Scientist: The target is a DUF1330 domain-containing protein from Actinomycetes. Its site is mostly loops, with some helix and strand residues, and the binder is a nanobody.

Target sequence: MTAPAYVLVRSDDLQLTPELGEYVRSVDASLTAYGAEILVQNLPARVLEGSWGGFVTLLRFADPASAERWYDSPEYRAVRHLRQQSSTPTAIIVEGVAPGHISADLADIFGLR

Starting nanobody: QVQLVETGGGLVQPGGSLRLSCTASGFAIGDYTPNWVRQAPGKGLEWLSSIGYKTGRKTYADSVKGRFTISRDNAKNTLYLQMNSLQPDDTAVYFCARLSYEPYYVLGFYWGQGTQVTVSS

Folding the sequences together gives this model.
């Protein structure tokens, strides 16, 4: 069993341009082709502590390799610039945990006794 | 209470210039990404320009690039649109607008009442 991967995008300065409209109407093809699931799309967040700006998008993939292949794919690159032109984005890929993970497992990983 | 009030419209000859103002109240103009939008007679809404709240990044519709300039003055809580080289096709009611949202939800837009711009020889 492989852990899922997540792509998190923070879209600062989100601007509702015609290019963003074209992007949102066209991006599904690339997402479907690489097995992505949209969990959150350009939504504002409540800040609980610290600072956070911008709108949030969260995608889930079967594994990090799928997320990496999607991001650099011809299908996504055909529309990626439309999103990048319409905000000041930060985008990352992170790997999730295996099924059954609990927070205490991190104590062993980091040697926190 | 959020309010947006546009001013500066009027009648201008082709090739002329106007500067629109949008004064905000109930929020700080520098904390949100505001927009200029217009509606020509018998047409739908057309997005024109925006200025990013965090970086000040300016974006423009292709129809106005090079002719219109968005700016803001946070001390006066005012957004501006400098419109140069105006043509008859620029005749419209011009609005400033801002997304209305809360944590978790986008609720729509706050709009001003608009200001009429008429370009006629």
């Amino acid at each position: 069993m492989t852990a899922p991967a997540y792509v998190l995008v923070r879209s600062d300065d989100l601007q509702l341009t015609p290019e963003l409209g074209e992007y949102v109407r066209s991006v599904d093809a690339s997402l479907t082709a690489y097995g992505a699931e949209i969990l959150v799309q350009n939504l504002p967040a409540r800040v609980l502590e610290g600072s956070w700006g911008g709108f949030v998008t969260l995608l889930r993939f079967a594994d990090p390799a799928s997320a990496e292949r999607w991001y650099d794919s011809p299908e996504y690159r055909a529309v990626r610039h439309l999103r990048q032109q319409s905000s000041t984005p930060t985008a990352i890929i992170v790997e999730g945990v295996a099924p059954g993970h609990i927070s205490a497992d991190l104590a062993d990983i980091f040697g926190l006794r | 209470q959020v309010q947006l009030v546009e001013t500066g419209g009027g009648l201008v000859q082709p090739g002329g210039s106007l500067r629109l103002s949008c004064t905000a109240s109930g929020f700080a103009i520098g904390d949100y990404t505001p927009n200029w939008v217009r509606q020509a007679p018998g047409k739908g809404l057309e997005w024109l320009s925006s200025i990013g709240y965090k970086t000040g990044r300016k974006t423009y519709a292709d129809s106005v690039k090079g002719r219109f300039t968005i700016s803001r003055d946070n001390a006066k809580n005012t957004l501006y649109l400098q419109m140069n080289s105006l043509q008859p096709d620029d005749t419209a009611v011009y609005f400033c607008a801002r997304l209305s949202y809360e944590p978790y939800y986008v609720l729509g837009f706050y709009w001003g009442q608009g200001t009429q711009v008429t370009v006629s020889s």

Colleague: Every structure and outcome here is computed rather than measured, with effects judged by comparing modelled interfaces. Numbering is sequential along each chain, not by an antibody scheme.

Initially, the nanobody's CDR2 loop lies along target D12 to Q15 and reaches target Q85 to T88. CDR3 meets target L16, P44, R46 and F55, while framework W47 rests on target T17 and P18. Each variant is built on the baseline, the best design so far, and compared with it.

Scientist: What happens with T55Y in CDR2 and E102M in CDR3?

Colleague: The pair is predicted to weaken binding greatly. Binder T55 hydrogen-bonds to target D13 and sits against target T88, whereas E102 only grazes target P44. Tyrosine may be too bulky at 55, but the variant cannot be placed reliably, so its contacts are unknown.

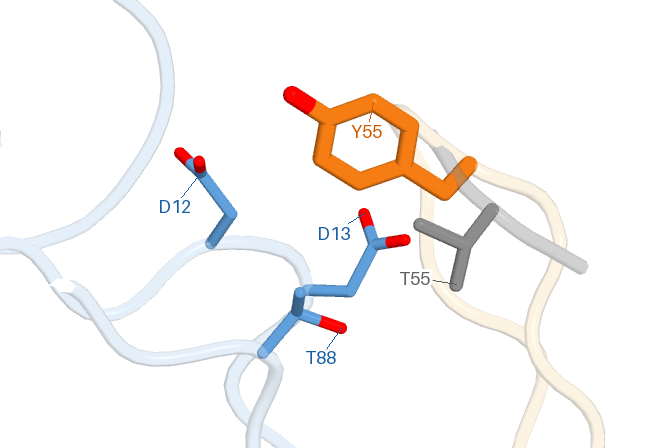
T55Y beside target D12, D13 and T88, with the old side chain gray, the new one orange and target residues blue. Only one of the repeated predictions is pictured each time, with dashes for its possible hydrogen bonds; a bond that most other predictions lack is treated as absent in the text.

Scientist: And G52A with G56A, both in CDR2?

Colleague: This is expected to be a weaker binder. Both glycines lightly touch target D13, and G52 also brushes target Q15. No dependable arrangement emerges with alanines; the loop may need glycine's small size or flexibility at one or both positions.

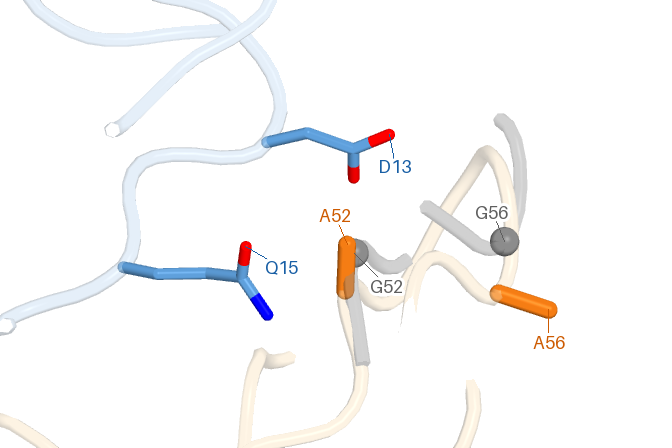
G52A and G56A near target D13 and Q15.

Scientist: How about S50Y and R57S in that loop?

Colleague: Predicted binding weakens sharply. Binder S50 lies against target Q15, and R57 hydrogen-bonds to the backbone of target Q85 and S87. The new geometry is uncertain, but tyrosine could crowd the first spot and serine fall short of the second.

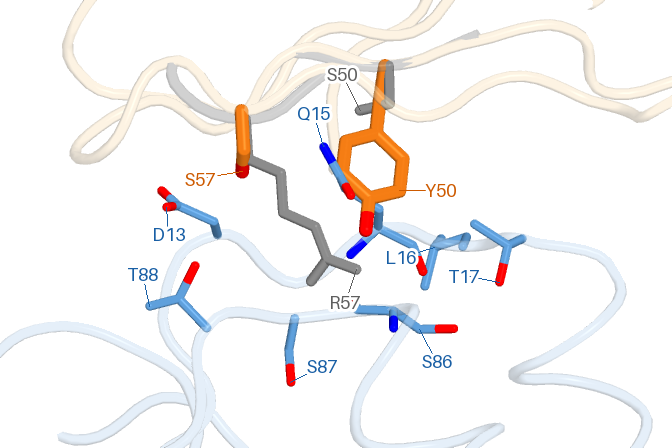
R57S and S50Y overlaid on the earlier pose, with target Q15 and S86 to T88.

Scientist: What about T55R with P103Y in CDR3?

Colleague: A much weaker binder is expected, so the starting design remains the baseline. Compact residues, T55 against target D13 and P103 against target R46, become large ones, and no reliable complex results. Arginine could complement aspartate's charge, but may not fit here.

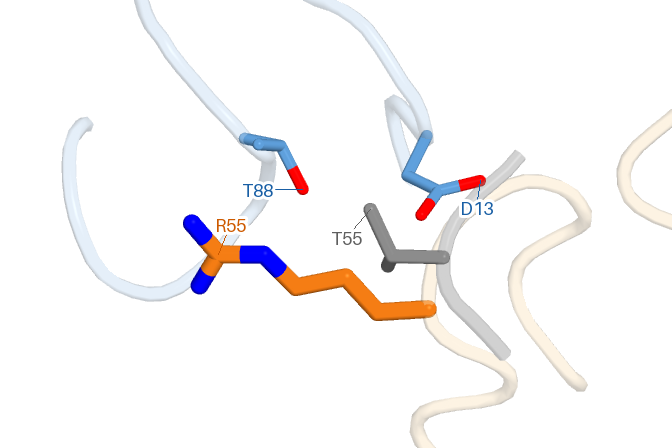
T55R beside target D13 and T88.

Scientist: And T33V in CDR1 with K54S in CDR2?

Colleague: These mutations are predicted to strengthen binding, and both enter the baseline. Binder V33 packs against target D13, which threonine only skimmed. S54 keeps its backbone hydrogen bond to that aspartate, giving up lysine's salt bridge with target D12 but also its closeness to positive target R10. Binder T55 gains a hydrogen bond to target T88. Better packing or less repulsion may outweigh the lost bridge.

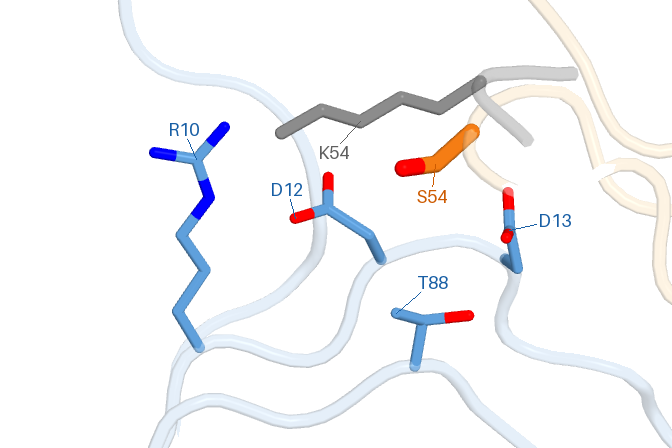
K54S among target R10, D12, D13 and T88.

Scientist: What do S50T and Y53K do in CDR2?

Colleague: They are predicted to weaken binding substantially. Binder Y53 rests on target D12 and D13 and hydrogen-bonds to both, as well as to target G54's backbone. Lysine may disrupt that fit, or threonine's branch may crowd target Q15; the variant's placement is too uncertain to tell.

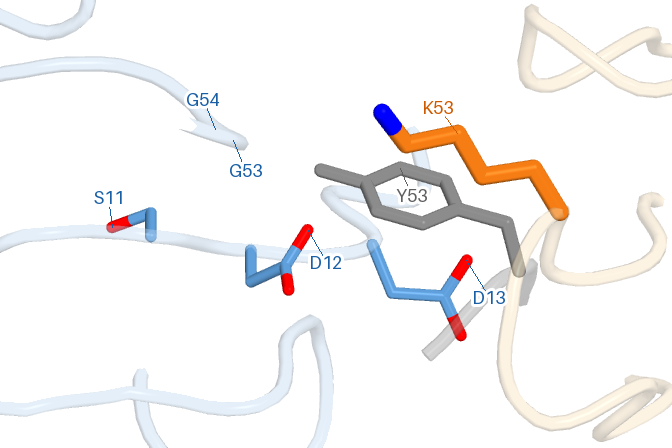
Y53K near target D12, D13 and G54.

Scientist: Suppose G56L comes with R57K?

Colleague: Predicted binding is about unchanged, and neither is kept. Binder L56 makes no lasting contact. K57, still long and positive, retains hydrogen bonds to target Q15, Q84 and S87, though not Q85. Elsewhere, binder S54 gains packing against target D12, while Y104 loses its backbone bond to target P44, so the changes may cancel.

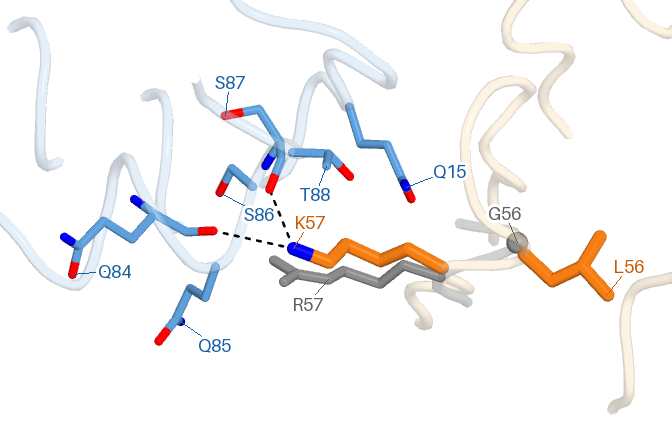
R57K and G56L with target Q15 and Q84 to T88.

Scientist: And R57K with E102D?

Colleague: That variant is expected to be a far weaker binder, and has no trustworthy docked position. Since lysine is tolerated alongside G56L, suspicion falls on E102D or the combination. Binder E102's faint contact with target P44 does not explain it.

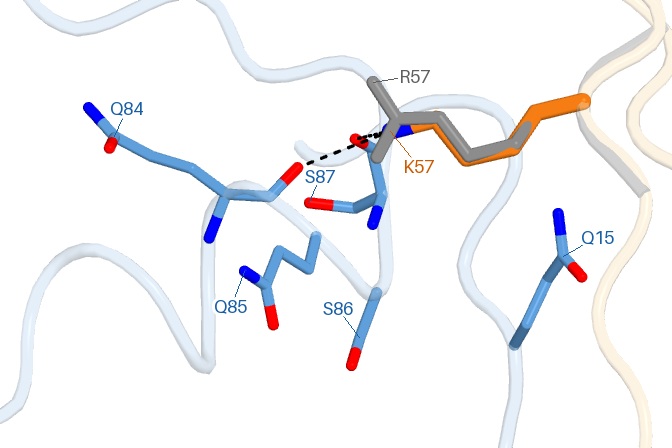
R57K with target Q15 and Q84 to S87.

Scientist: What about S100A and Y105R in CDR3?

Colleague: A stronger binder is expected, and both mutations carry forward. Binder position 100 has no persistent target contact before or after, and either residue at 105 merely brushes target P44. The contacts leave this gain unexplained.

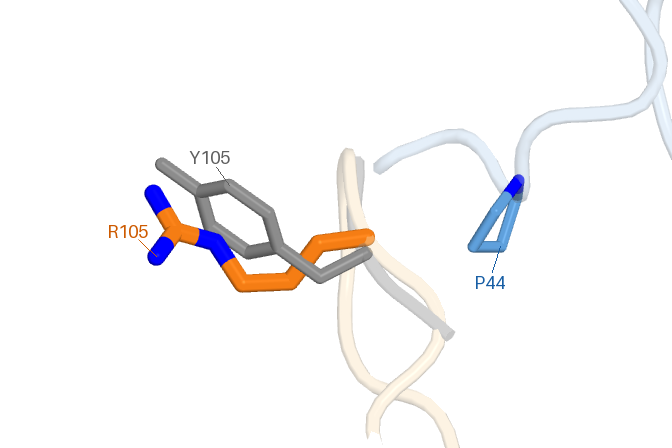
Y105R beside target P44.

Scientist: Back in CDR2, how do T55S and T59A fare?

Colleague: They leave predicted binding much the same, so the baseline stands. Serine keeps a hydroxyl and the hydrogen bonds to target D13 and T88, with less packing. Alanine loses threonine's hydrogen bond to target Q15, but binder S50 gains bonds to that glutamine, perhaps compensating.

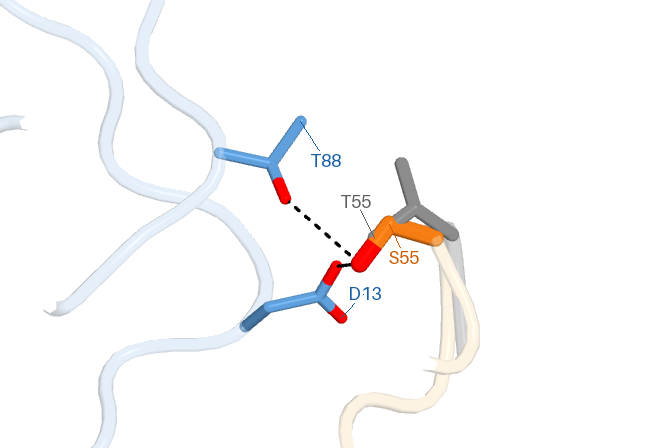
T55S beside target D13 and T88.

Scientist: And Y53D together with R57K?

Colleague: This pair is predicted to strengthen binding and joins the baseline. Binder R57 at this stage bonds only to target Q15. K57 keeps that bond, adds hydrogen bonds to the backbone of target Q84, Q85 and S87, and packs against target D13 and S87. Binder D53 loses tyrosine's contacts with target D12 and G54, but retains the backbone bond to target D13 despite their like charges. Lysine's amine suits backbone carbonyls, which may help, though neither mutation is isolated.

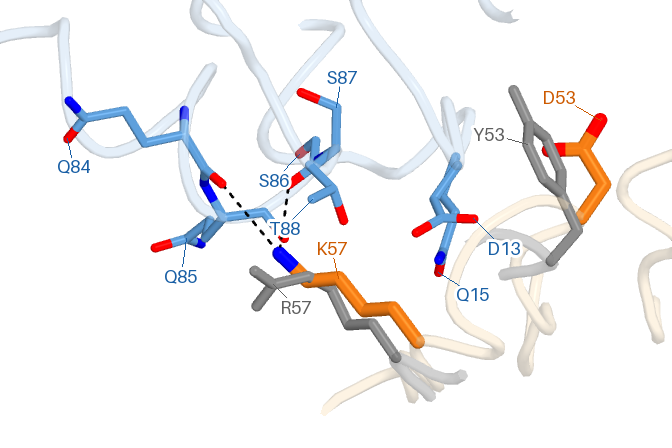
R57K and Y53D with target D13, Q15 and Q84 to T88.

Scientist: What if G52N accompanies the reversal D53Y?

Colleague: Binding is predicted to weaken markedly, with no settled arrangement for the complex. Earlier baselines accommodate Y53, so the likelier problem is asparagine where binder G52 passes target D13 and Q15.

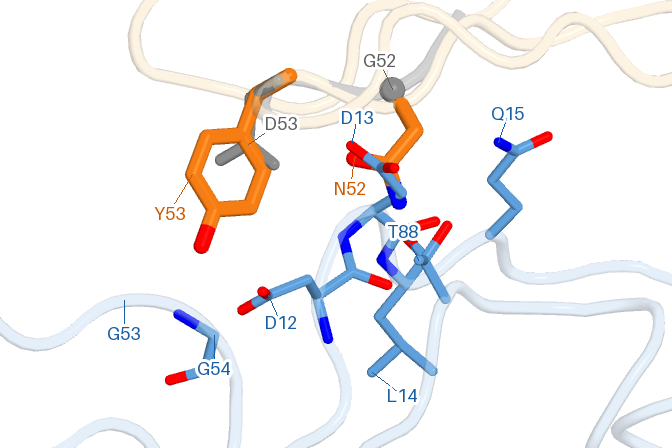
D53Y and G52N overlaid on the earlier pose, with target D12 to Q15.

Scientist: How about D31K in CDR1 and V106I in CDR3?

Colleague: No real change in binding is predicted, and neither is adopted. Binder position 31 lacks a stable target contact with either charge. The larger I106 rests on target L43, where valine only grazed target P44 and F55, apparently adding little.

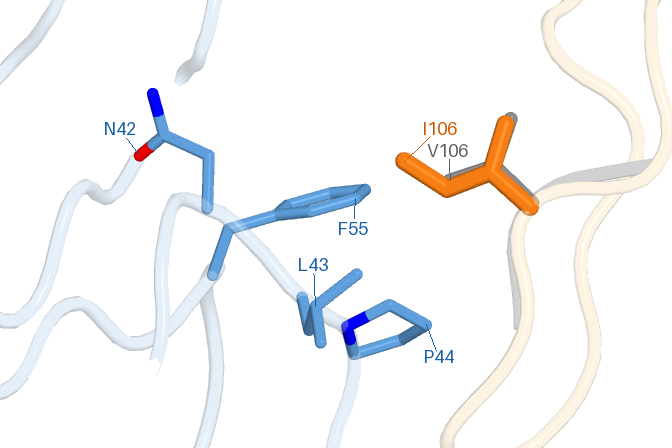
V106I among target N42, L43, P44 and F55.

Scientist: And K57R with E102F?

Colleague: The result is expected to be a weaker binder. Arginine keeps lysine's hydrogen bonds but packs against target Q85 instead of D13 and S87, and binder T59 loses a backbone bond to target Q15. F102, like glutamate, hardly meets target P44. The CDR2 shifts may matter, but either mutation could be responsible.

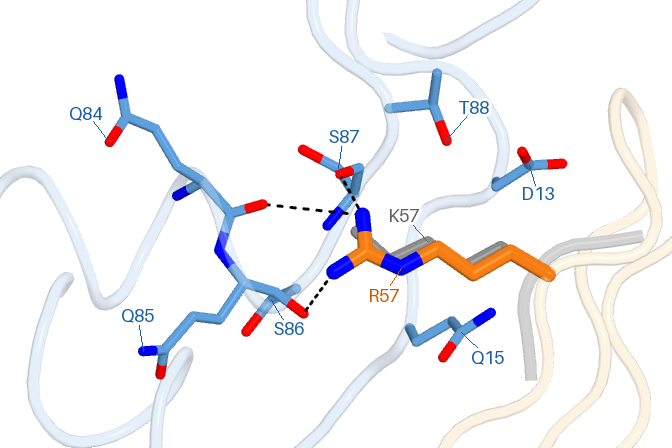
K57R with target D13, Q15 and Q84 to T88.

Scientist: What comes of S50P with Y104R in CDR3?

Colleague: They are predicted to weaken binding severely, leaving the new contacts uncertain. Proline removes the hydroxyl and backbone NH of binder S50, which hydrogen-bonds to target Q15. Binder Y104 lies against target R46, where another arginine could be repelled.

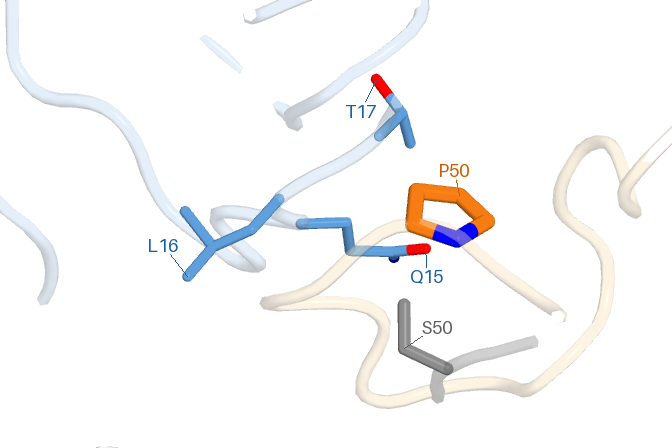
S50P overlaid on the earlier pose, with target Q15, L16 and T17.

Scientist: And S54D with Y104V?

Colleague: Here a much weaker binder is expected. Both positions keep their backbone hydrogen bonds, but binder D54 puts negative charge beside target D12 and D13, and the smaller V104 loses tyrosine's packing against target R46. Repulsion and lost packing may both contribute.

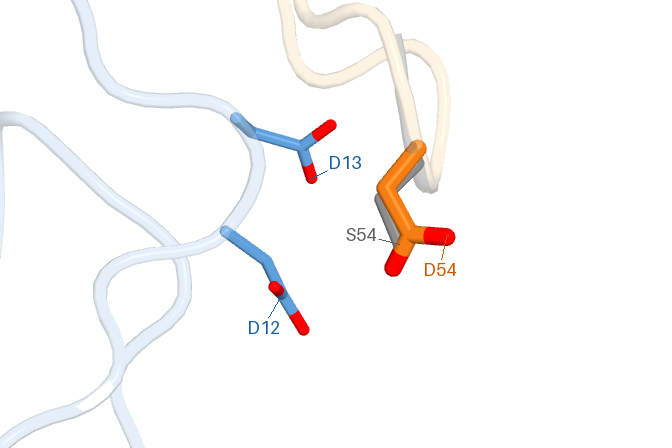
S54D beside target D12 and D13.

Scientist: What about G52K and G56R?

Colleague: Together they are predicted to weaken binding greatly. Binder K52 gains packing against target D13 and Q15 and a hydrogen bond to target S87's backbone, while R56 finds no steady partner. However, binder T55 loses its backbone bond to target D13, and S54 its packing against target D12. The added contacts seem to come at the cost of CDR2's fit.

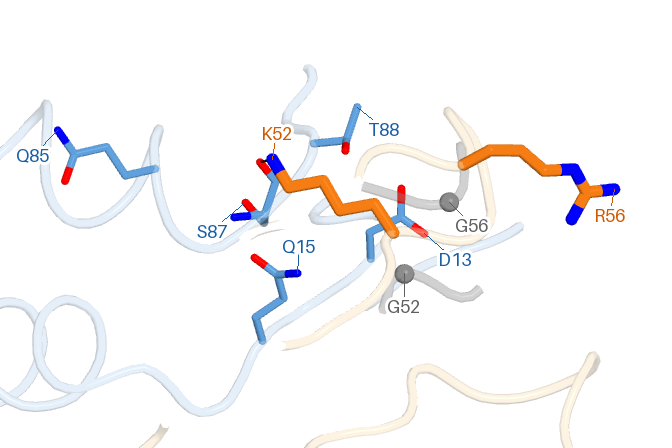
G52K and G56R with target D13, Q15 and S87.

Scientist: And S50Q with E102L?

Colleague: This variant is expected to be a far weaker binder. It cannot be positioned with confidence. Glutamine may be too long to reproduce binder S50's bond to target Q15, although replacing E102 near target P44 with a nonpolar residue could also matter.

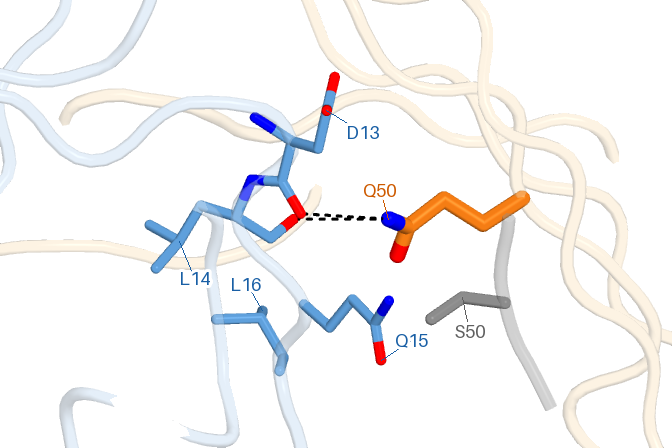
S50Q beside target D13 to L16.

Scientist: Which design comes out best overall?

Colleague: The one carrying T33V, Y53D, K54S, R57K, S100A and Y105R. It is expected to be a much stronger binder than the start, and its interface is modelled with confidence.

Final nanobody: QVQLVETGGGLVQPGGSLRLSCTASGFAIGDYVPNWVRQAPGKGLEWLSSIGDSTGKKTYADSVKGRFTISRDNAKNTLYLQMNSLQPDDTAVYFCARLAYEPYRVLGFYWGQGTQVTVSS

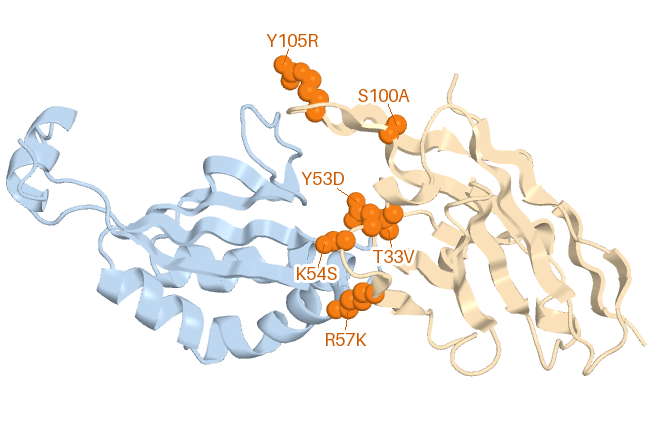
The final complex, with the target pale blue, the binder pale orange and side chains that differ from the start as orange spheres.

Scientist: So what does this target want from a binder?

Colleague: The predictions favor a CDR2 that follows target D12 to Q15 closely through backbone hydrogen bonds and small side chains: serine at binder 50 and 54, glycine at 52, and threonine or serine at 55. Binder 57 suits a long, positive residue reaching the backbone of target Q84, Q85 and S87, with lysine favored in combination with binder D53.

Around that, they favor nonpolar and aromatic packing: binder V33 on target D13, W47 on target T17 and P18, L99 and Y101 on target F55, F109 on target L16, and P103 and Y104 on target R46. Binder A100 and R105 help as a pair, for unclear reasons.

They disfavor bulk at binder 50, 52 and 55, negative charge at 54, and replacing Y104. Every variant that changes binder E102 also fares worse, despite its slight contact. Because the mutations all come in pairs, these single-position preferences remain inferences.